Side-chain changes in a nanobody against a bacterial monooxygenase

The target is an antibiotic biosynthesis monooxygenase from Azospirillaceae.

Target sequence: MIAQLIRLEVAPELREQALALQQVNVEQTRLEPGCRRFDFAAAKDEPGVYYVWEVFDDQAALAAHYAGAYFQAWRTWMLAQPEGKVVRTRFPIDPLWL

Starting nanobody sequence: QVQLVESGGGMVQPGGSLRLSCAASGFTFGDAIMSWVRRAPGKGPEWVSTIIDNGSIASYAESVEGRFTISRDNAKNTLYLQMNSLKPEDTALYYCAKFEFSRGGRGRVYWGQGTQVTVSS

Computed backbone of the complex, before any changes:
Amino acid sequence: MIAQLIRLEVAPELREQALALQQVNVEQTRLEPGCRRFDFAAAKDEPGVYYVWEVFDDQAALAAHYAGAYFQAWRTWMLAQPEGKVVRTRFPIDPLWL
Amino acid sequence: QVQLVESGGGMVQPGGSLRLSCAASGFTFGDAIMSWVRRAPGKGPEWVSTIIDNGSIASYAESVEGRFTISRDNAKNTLYLQMNSLKPEDTALYYCAKFEFSRGGRGRVYWGQGTQVTVSS
């Protein structure tokens, strides 16, 4: 299994757009054959901070997710924003209990 | 209401070029993120390229980078894919897809019917 935690920081003016793209990305990623978990949550006391808990079968499943149209629409939109307006940090992790 | 109509496909020899078009109607084209996605025979959908609403940033799949160019003309409500140095593995049905920002943070994706590209000797 391949698991990762994603932390997103989104500037106030971009949050509605980011959530719309991520809502589609979450729904479609959960339908991928190699996706075991894809959960999106807002940080309770940090407006504009979101966490994504992701679990895939293997590296090939993660690569298939990154090659997906829904992830790439999100990524392309994120890259178009001024530096620092959308910050994505990836934390690879080992799931101990699922 | 939303319509996406692809055209410009056809048969071409390896090394050749084609330009695909996607005519859009029923929405404000300049507000949409647009993508090209292809489906080869017996395979699932493969993302090809994405361009943001104002056209300033585009991304490409590694397999097509340097050979394909996505562009848009917002005045004509048209998305393009210039395909150069075509290879047999580029043979597929090519779709355009519309990603929209819906009210309340809900997103939606719309698909065209596709245009066939066949690259063979």

All structures here are computed models, and every effect on binding is predicted from them rather than measured.

Round 1 changes T to D at position 50, in the binder's CDR2 (numbering runs sequentially along each chain). The variant shows much poorer predicted binding. T50 rests against T76 on a target helix, whereas the D50 version cannot be placed on the target with confidence. A likely reason is that aspartate brings a negative charge to a sheltered spot, where it would have to shed water with no opposite charge to compensate. The starting sequence remains the baseline, the design that each change is made on and compared with until a better one replaces it.

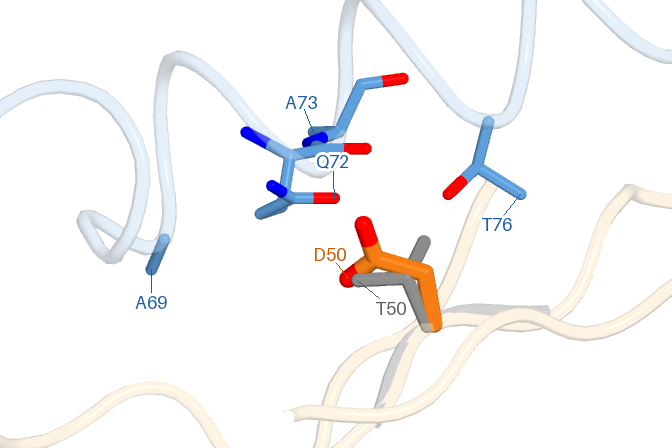
T to D at position 50, overlaid on the baseline pose, with the old side chain in gray, the new one in orange and target residues A69, Q72, A73 and T76 in blue. Throughout, dashed lines are the polar contacts of just the one model drawn; the text follows the consensus of the predictions, so the two can differ.

Round 2 changes F to Y at position 101, in CDR3. Its predicted effect is to weaken binding greatly. F101 leans on the target's Q17, and with tyrosine there is no reliable model of the complex. The only difference is a hydroxyl at the tip of the ring, which suggests that the site has no room for the extra length or no partner for that polar group. F101 stays.

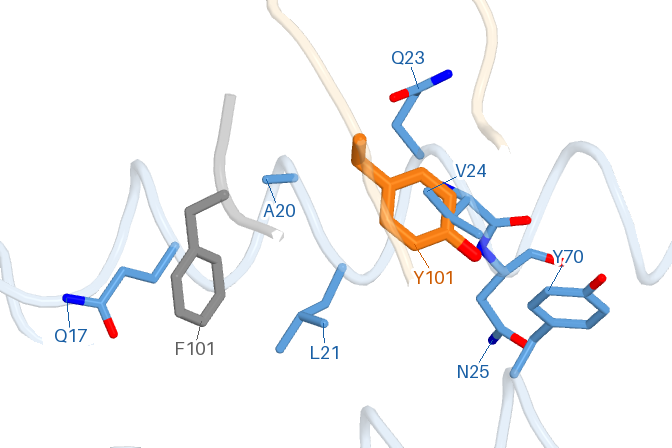
F to Y at position 101, overlaid on the baseline pose, near target residues Q17, A20, L21 and V24.

In round 3, the sequence containing F to Y at position 99 is predicted to bind the target more loosely. F99, also in CDR3, lies on the target's A69, Y70 and A73, and the tyrosine version has no dependable placement. Two alanines and an aromatic ring make a largely nonpolar patch, which probably offers a hydroxyl little in return for the water it loses. The change is dropped.

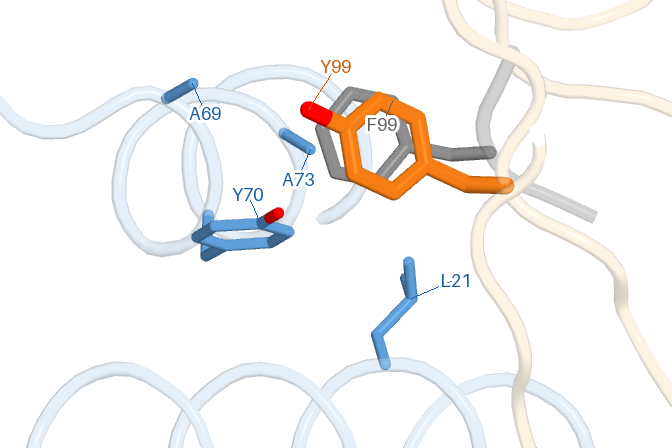
F to Y at position 99, with target residues L21, A69, Y70 and A73.

Round 4 returns to CDR2. If I to H at position 52 is introduced, binding is expected to weaken sharply. I52 sits against the target's T76 and A80, but with histidine the binder's position becomes uncertain. A rigid, polar ring seems a poor match for these small side chains, whose methyl groups suit an aliphatic neighbor. The baseline keeps I52.

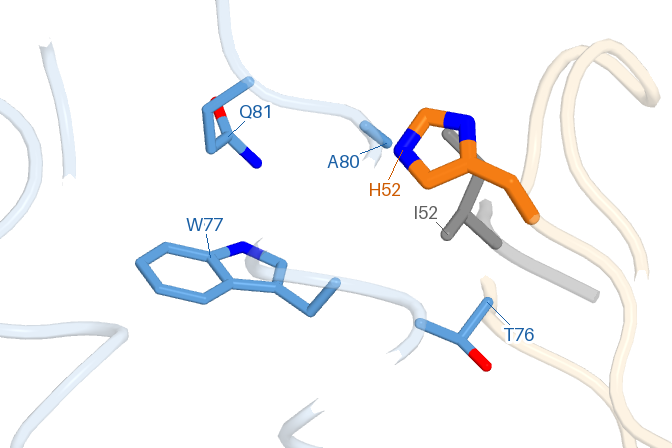
I to H at position 52, with target residues T76, W77, A80 and Q81.

Round 5 changes V to T at position 109, which is predicted to leave the binder far less able to bind. V109, in CDR3, touches both V24 and Y70 of the target, and the threonine variant yields no trustworthy complex. The two side chains have nearly the same shape, so the likely cost is polarity: a hydroxyl replaces a methyl in a hydrophobic contact. V109 is retained.

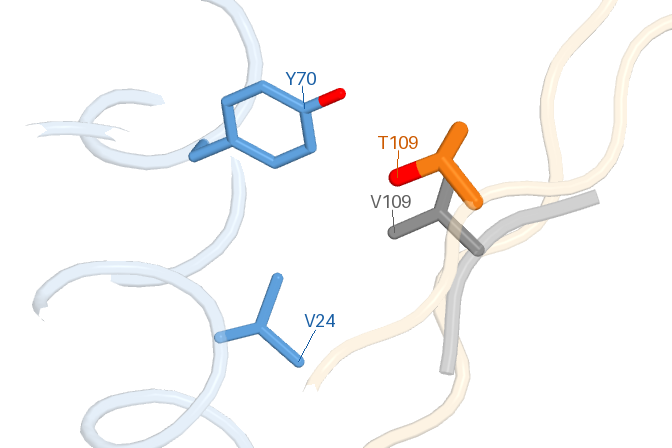
V to T at position 109, overlaid on the baseline pose, beside target residues V24 and Y70.

Round 6 examines F to L at position 99. Modelled binding is greatly diminished. Where phenylalanine covers the target's A69, Y70 and A73, leucine leaves the binding mode unresolved. Leucine is hydrophobic too, so the patch appears to need something more, perhaps the reach and flat face of a ring. The baseline is unchanged.

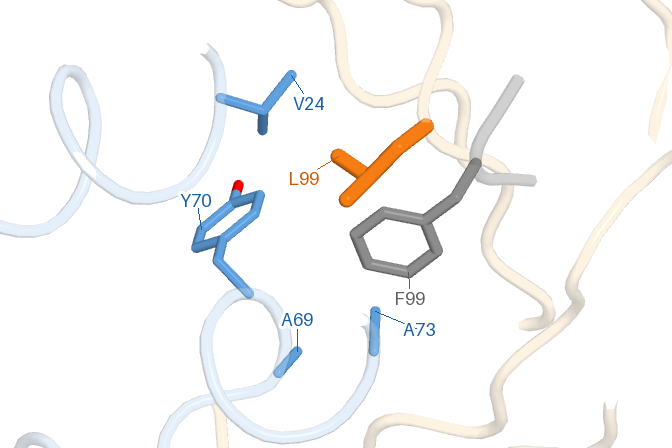
F to L at position 99, overlaid on the baseline pose, with target residues V24, A69, Y70 and A73.

Round 7 tries F to I at position 99, and the variant shows far poorer predicted binding. No convincing arrangement replaces the ring's contacts with the target's A69, Y70 and A73. Isoleucine branches closer to the backbone than leucine, but that different shape seems no substitute for an aromatic surface either. F99 stays.

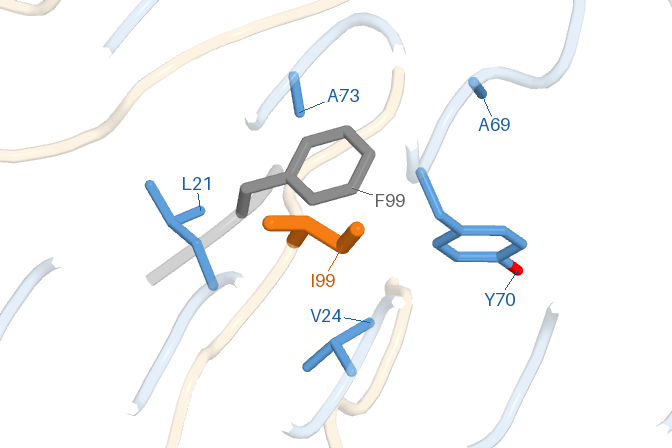
F to I at position 99, overlaid on the baseline pose, with target residues L21, V24, A69, Y70 and A73.

Round 8 changes F to N at position 99. What this does to predicted binding is weaken it severely. The fit against the target's A69, Y70 and A73 gives way to a model too uncertain to read. Asparagine is short and polar, so it presumably sacrifices both coverage and hydrophobic character. It is not kept.

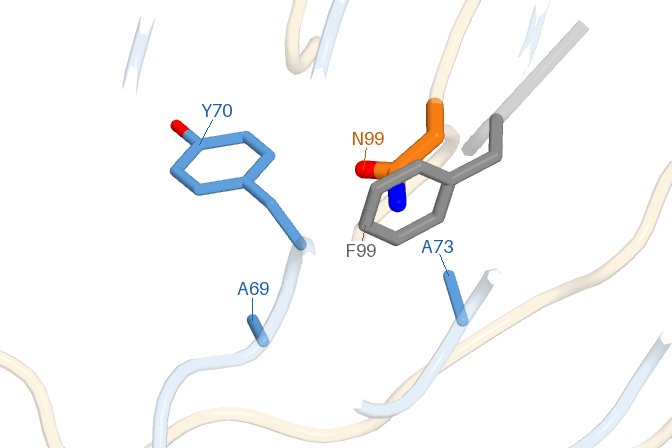
F to N at position 99, overlaid on the baseline pose, with target residues A69, Y70 and A73.

In round 9, the sequence containing I to V at position 52 is predicted to bind much more tightly. Valine meets the target's T76 and A80 just as isoleucine does, while elsewhere the binder's F99 gains a contact with the target's L21. The local contacts do not explain so large a gain. Possibly a side chain one carbon smaller lets the whole binding face settle more snugly. The V52 design becomes the baseline.

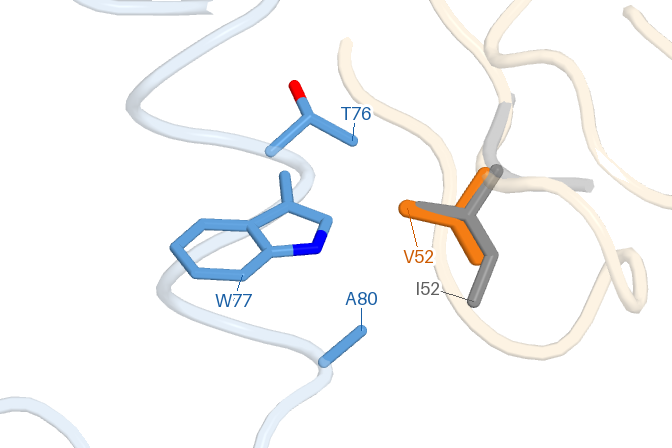
I to V at position 52, with target residues T76, W77 and A80.

Round 10 repeats F to L at position 99, now alongside V52. If it is introduced here, binding is expected to fall steeply. In this baseline F99 reaches the target's L21, Y70 and A73, and leucine again leaves the binder without a credible placement. The preference for the ring apparently holds with either residue at position 52, and F99 remains.

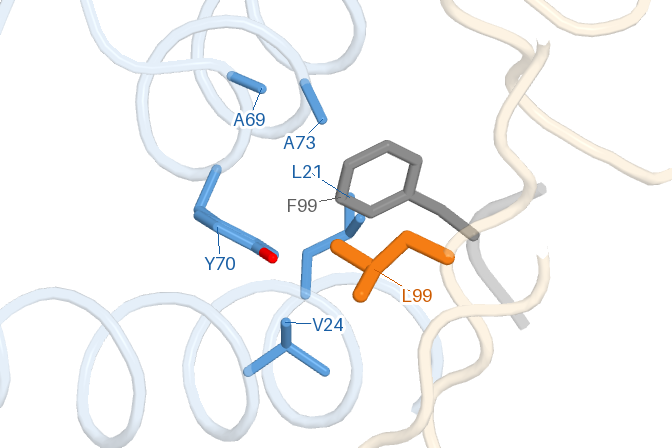
F to L at position 99, overlaid on the V52 baseline pose, with target residues L21, V24, A69, Y70 and A73.

Round 11 changes I to K at position 57, in CDR2, and is predicted to leave the binder better able to bind. I57 contacts only the target's A80, whereas K57 lies along T76, L79 and A80. No salt bridge appears, so the benefit may come from lysine's long, flexible carbon chain, which can follow the helix surface while its charged tip stays in water. K57 joins the baseline.

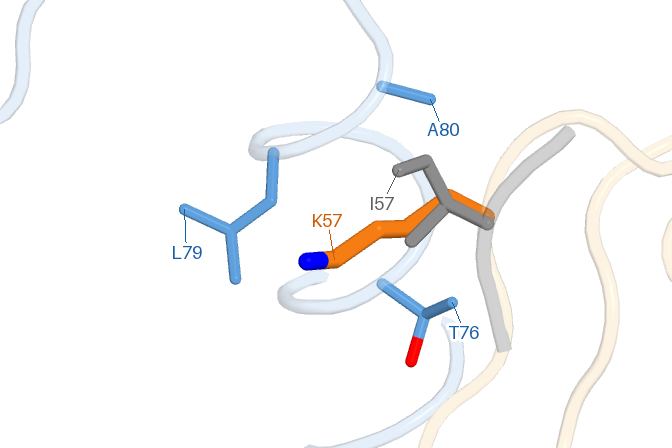
I to K at position 57, with target residues T76, L79 and A80.

Round 12 looks at F to L at position 101. Computed binding is enhanced. Both side chains touch the target's Q17 and L21, and with leucine in place the binder's F99 regains its contact with the target's A69. A more compact hydrophobic residue may fill this site while letting the rest of CDR3 sit better. The same substitution thus has opposite effects at positions 99 and 101. L101 is carried forward.

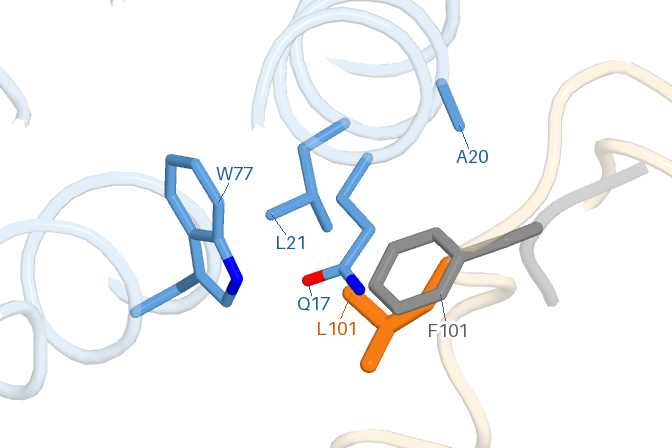
F to L at position 101, with target residues Q17, A20, L21 and W77.

Round 13 changes R to S at position 103, in CDR3. The variant shows essentially unchanged predicted binding. Arginine lies across the target's L19 and A20, while serine only grazes the target's E16. Giving up that packing has little apparent cost, a reminder that a contact seen in a model need not contribute much. The baseline keeps R103.

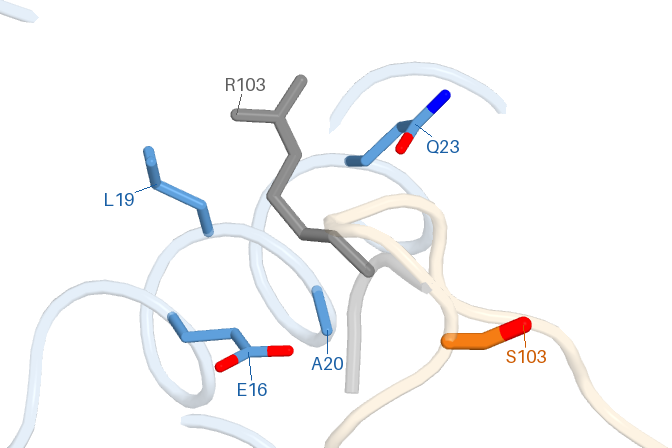
R to S at position 103, with target residues E16, L19, A20 and Q23.

Round 14 combines T to Q at position 50 with L to Y at position 101. Their predicted effect is to weaken binding greatly. In the baseline, T50 meets the target's T76 and L101 meets its Q17 and L21, but the double variant cannot be positioned reliably. Both new side chains are larger and may crowd the interface. Round 2 makes tyrosine a suspect, though glutamine's share cannot be separated out. Neither is kept.

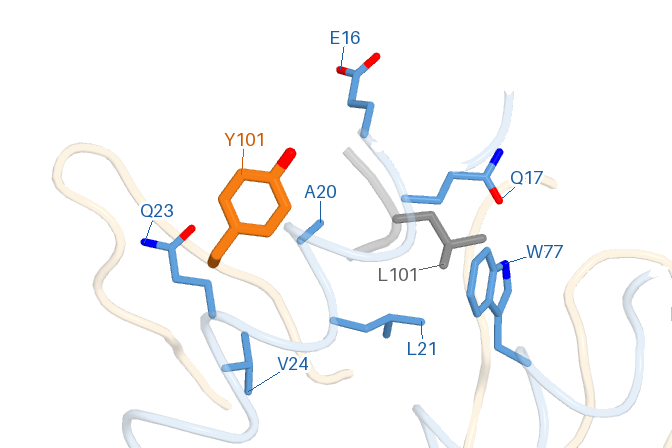
L to Y at position 101, overlaid on the baseline pose, near target residues Q17, A20, L21 and W77.

In round 15, the sequence containing S to T at position 102 and G to R at position 107 is predicted to bind about as tightly as the baseline. S102 hydrogen-bonds to the target's E16, whereas T102 only brushes E16 and A20. G107 skims the target's V24, and R107 makes no consistent contact. Nearby in CDR3, R103 gains a backbone hydrogen bond and a salt bridge with the target's E16, and R108 comes to rest on the target's Q23. The loop seems to trade one set of interactions for another of similar worth, and the baseline stands.

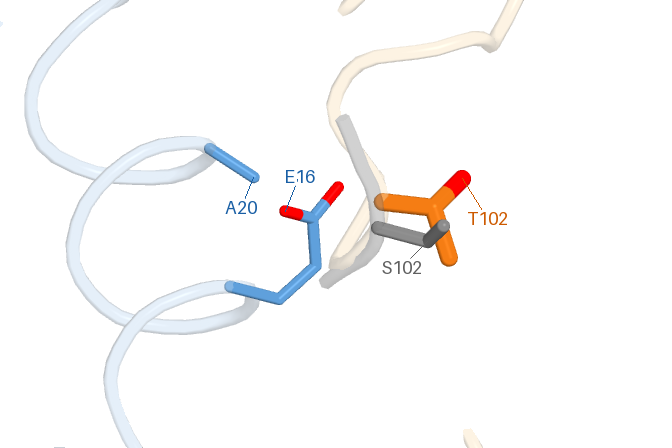
S to T at position 102, with target residues E16 and A20.

Round 16 pairs F to M at position 99 with L to I at position 101. If both are introduced, binding is expected to weaken sharply. M99 touches the target's V24 instead of the A69, Y70 and A73 patch, while I101 preserves leucine's contacts with the target's Q17 and L21. The lost ring is the likelier cause, given the earlier results at position 99, but isoleucine is not tested alone at 101. Both changes are dropped.

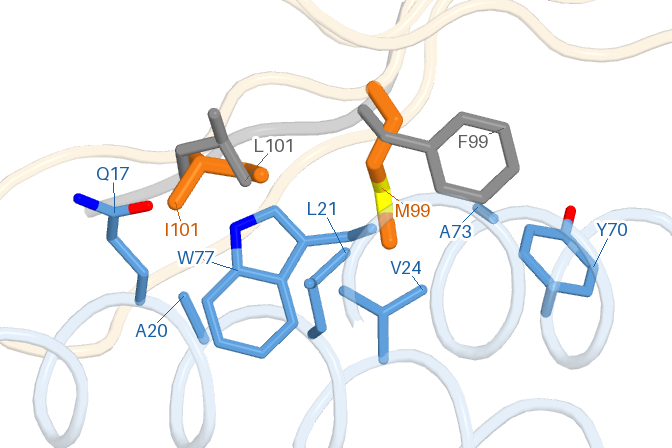
F to M at position 99 and L to I at position 101, near target residues Q17, L21, V24, Y70 and A73.

Round 17 changes S to N at position 102 and is predicted to leave the binder about as able to bind as before. Serine's hydrogen bond to the target's E16 gives way to glancing contact with E16 and A20. That bond looks dispensable, perhaps because water can satisfy the same groups. S102 stays in the baseline.

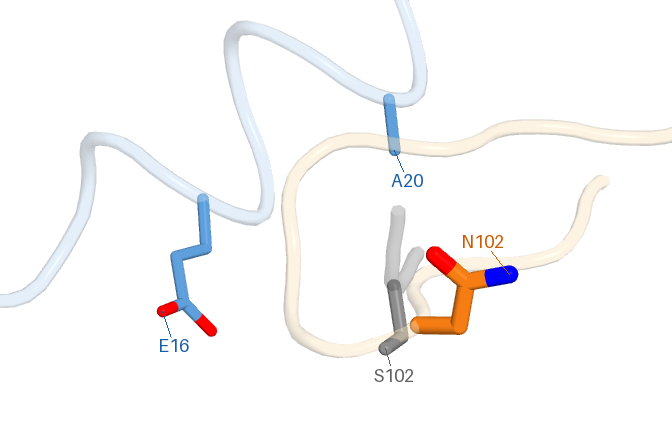
S to N at position 102, with target residues E16 and A20.

Round 18 examines L to S at position 101. Predicted binding is diminished. Leucine reaches the target's Q17 and L21, while serine holds no lasting contact with the target. Smaller is therefore not always better here: the site seems to want enough nonpolar bulk to reach L21 without the size of an aromatic ring. L101 is retained.

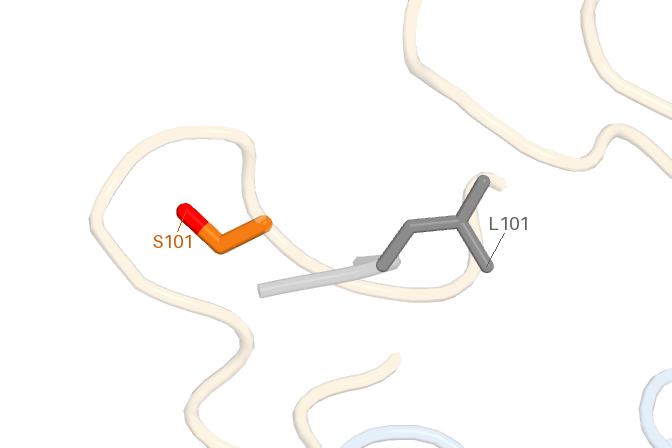
L to S at position 101, with the baseline binder overlaid on the variant's pose and no target residue near enough to draw.

Round 19 combines I to L at position 33, in CDR1, with D to Q at position 53, in CDR2. The variant shows better predicted binding. I33 contacts the target's L21 and W77, and L33 keeps W77 while exchanging L21 for A73. D53 has no stable partner on the target, but the longer, neutral Q53 hydrogen-bonds to the target's Q17. Elsewhere, the binder's G105 forms a backbone-to-backbone hydrogen bond with the target's A20, and F99 loses touch with the target's A69. The gain could come from the repacking, the new hydrogen bonds or both, so neither change takes the credit alone. Both enter the baseline.

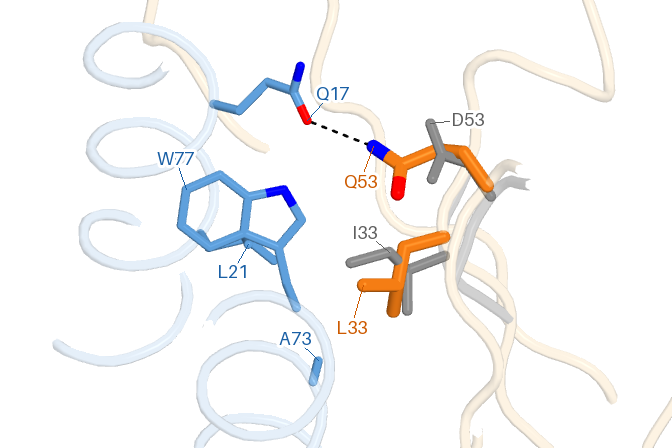
I to L at position 33 and D to Q at position 53, with target residues Q17, L21, A73 and W77.

The best design overall is the one from round 19, which differs from the start by L33, V52, Q53, K57 and L101. It is predicted to bind far better than the starting sequence, and its interface is modelled with confidence.

Final nanobody sequence: QVQLVESGGGMVQPGGSLRLSCAASGFTFGDALMSWVRRAPGKGPEWVSTIVQNGSKASYAESVEGRFTISRDNAKNTLYLQMNSLKPEDTALYYCAKFELSRGGRGRVYWGQGTQVTVSS

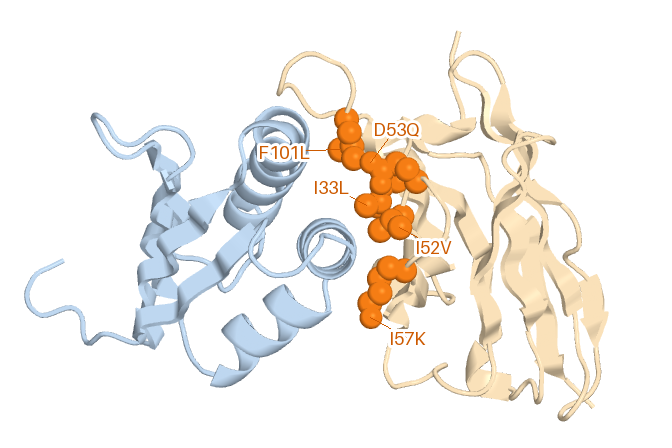
The whole final complex, with the target in pale blue, the binder in pale orange and the side chains that differ from the start as orange spheres.

What the predictions favor against this target is a closely fitted, mostly hydrophobic face laid across its helices. In CDR3, that means phenylalanine at 99 against the target's L21, Y70 and A73, valine at 109 against its V24 and Y70, and a medium-sized nonpolar residue, leucine, at 101 against its L21. In CDR2, they favor compact side chains facing the target's T76 and A80, with threonine at 50 and valine at 52, and a long lysine at 57 that extends to the target's L79.

Around that core, leucine at 33 by the target's W77 and glutamine at 53 by its Q17 are favored as a pair. The binder's framework W47 lies on the target's G68, A69 and Q72, and its S59 hydrogen-bonds to the target's T76, though neither is varied. The backbones of the binder's G105 and G107 bond to the target's A20 and Q23, while the side-chain changes tried at 102, 103 and 107 make little predicted difference.

The predictions argue against replacing F99, even with another hydrophobic residue, and against putting a hydroxyl at 99, 101 or 109. They also disfavor a negative charge at 50, a bulky polar ring at 52, and a side chain at 101 too short to reach the target.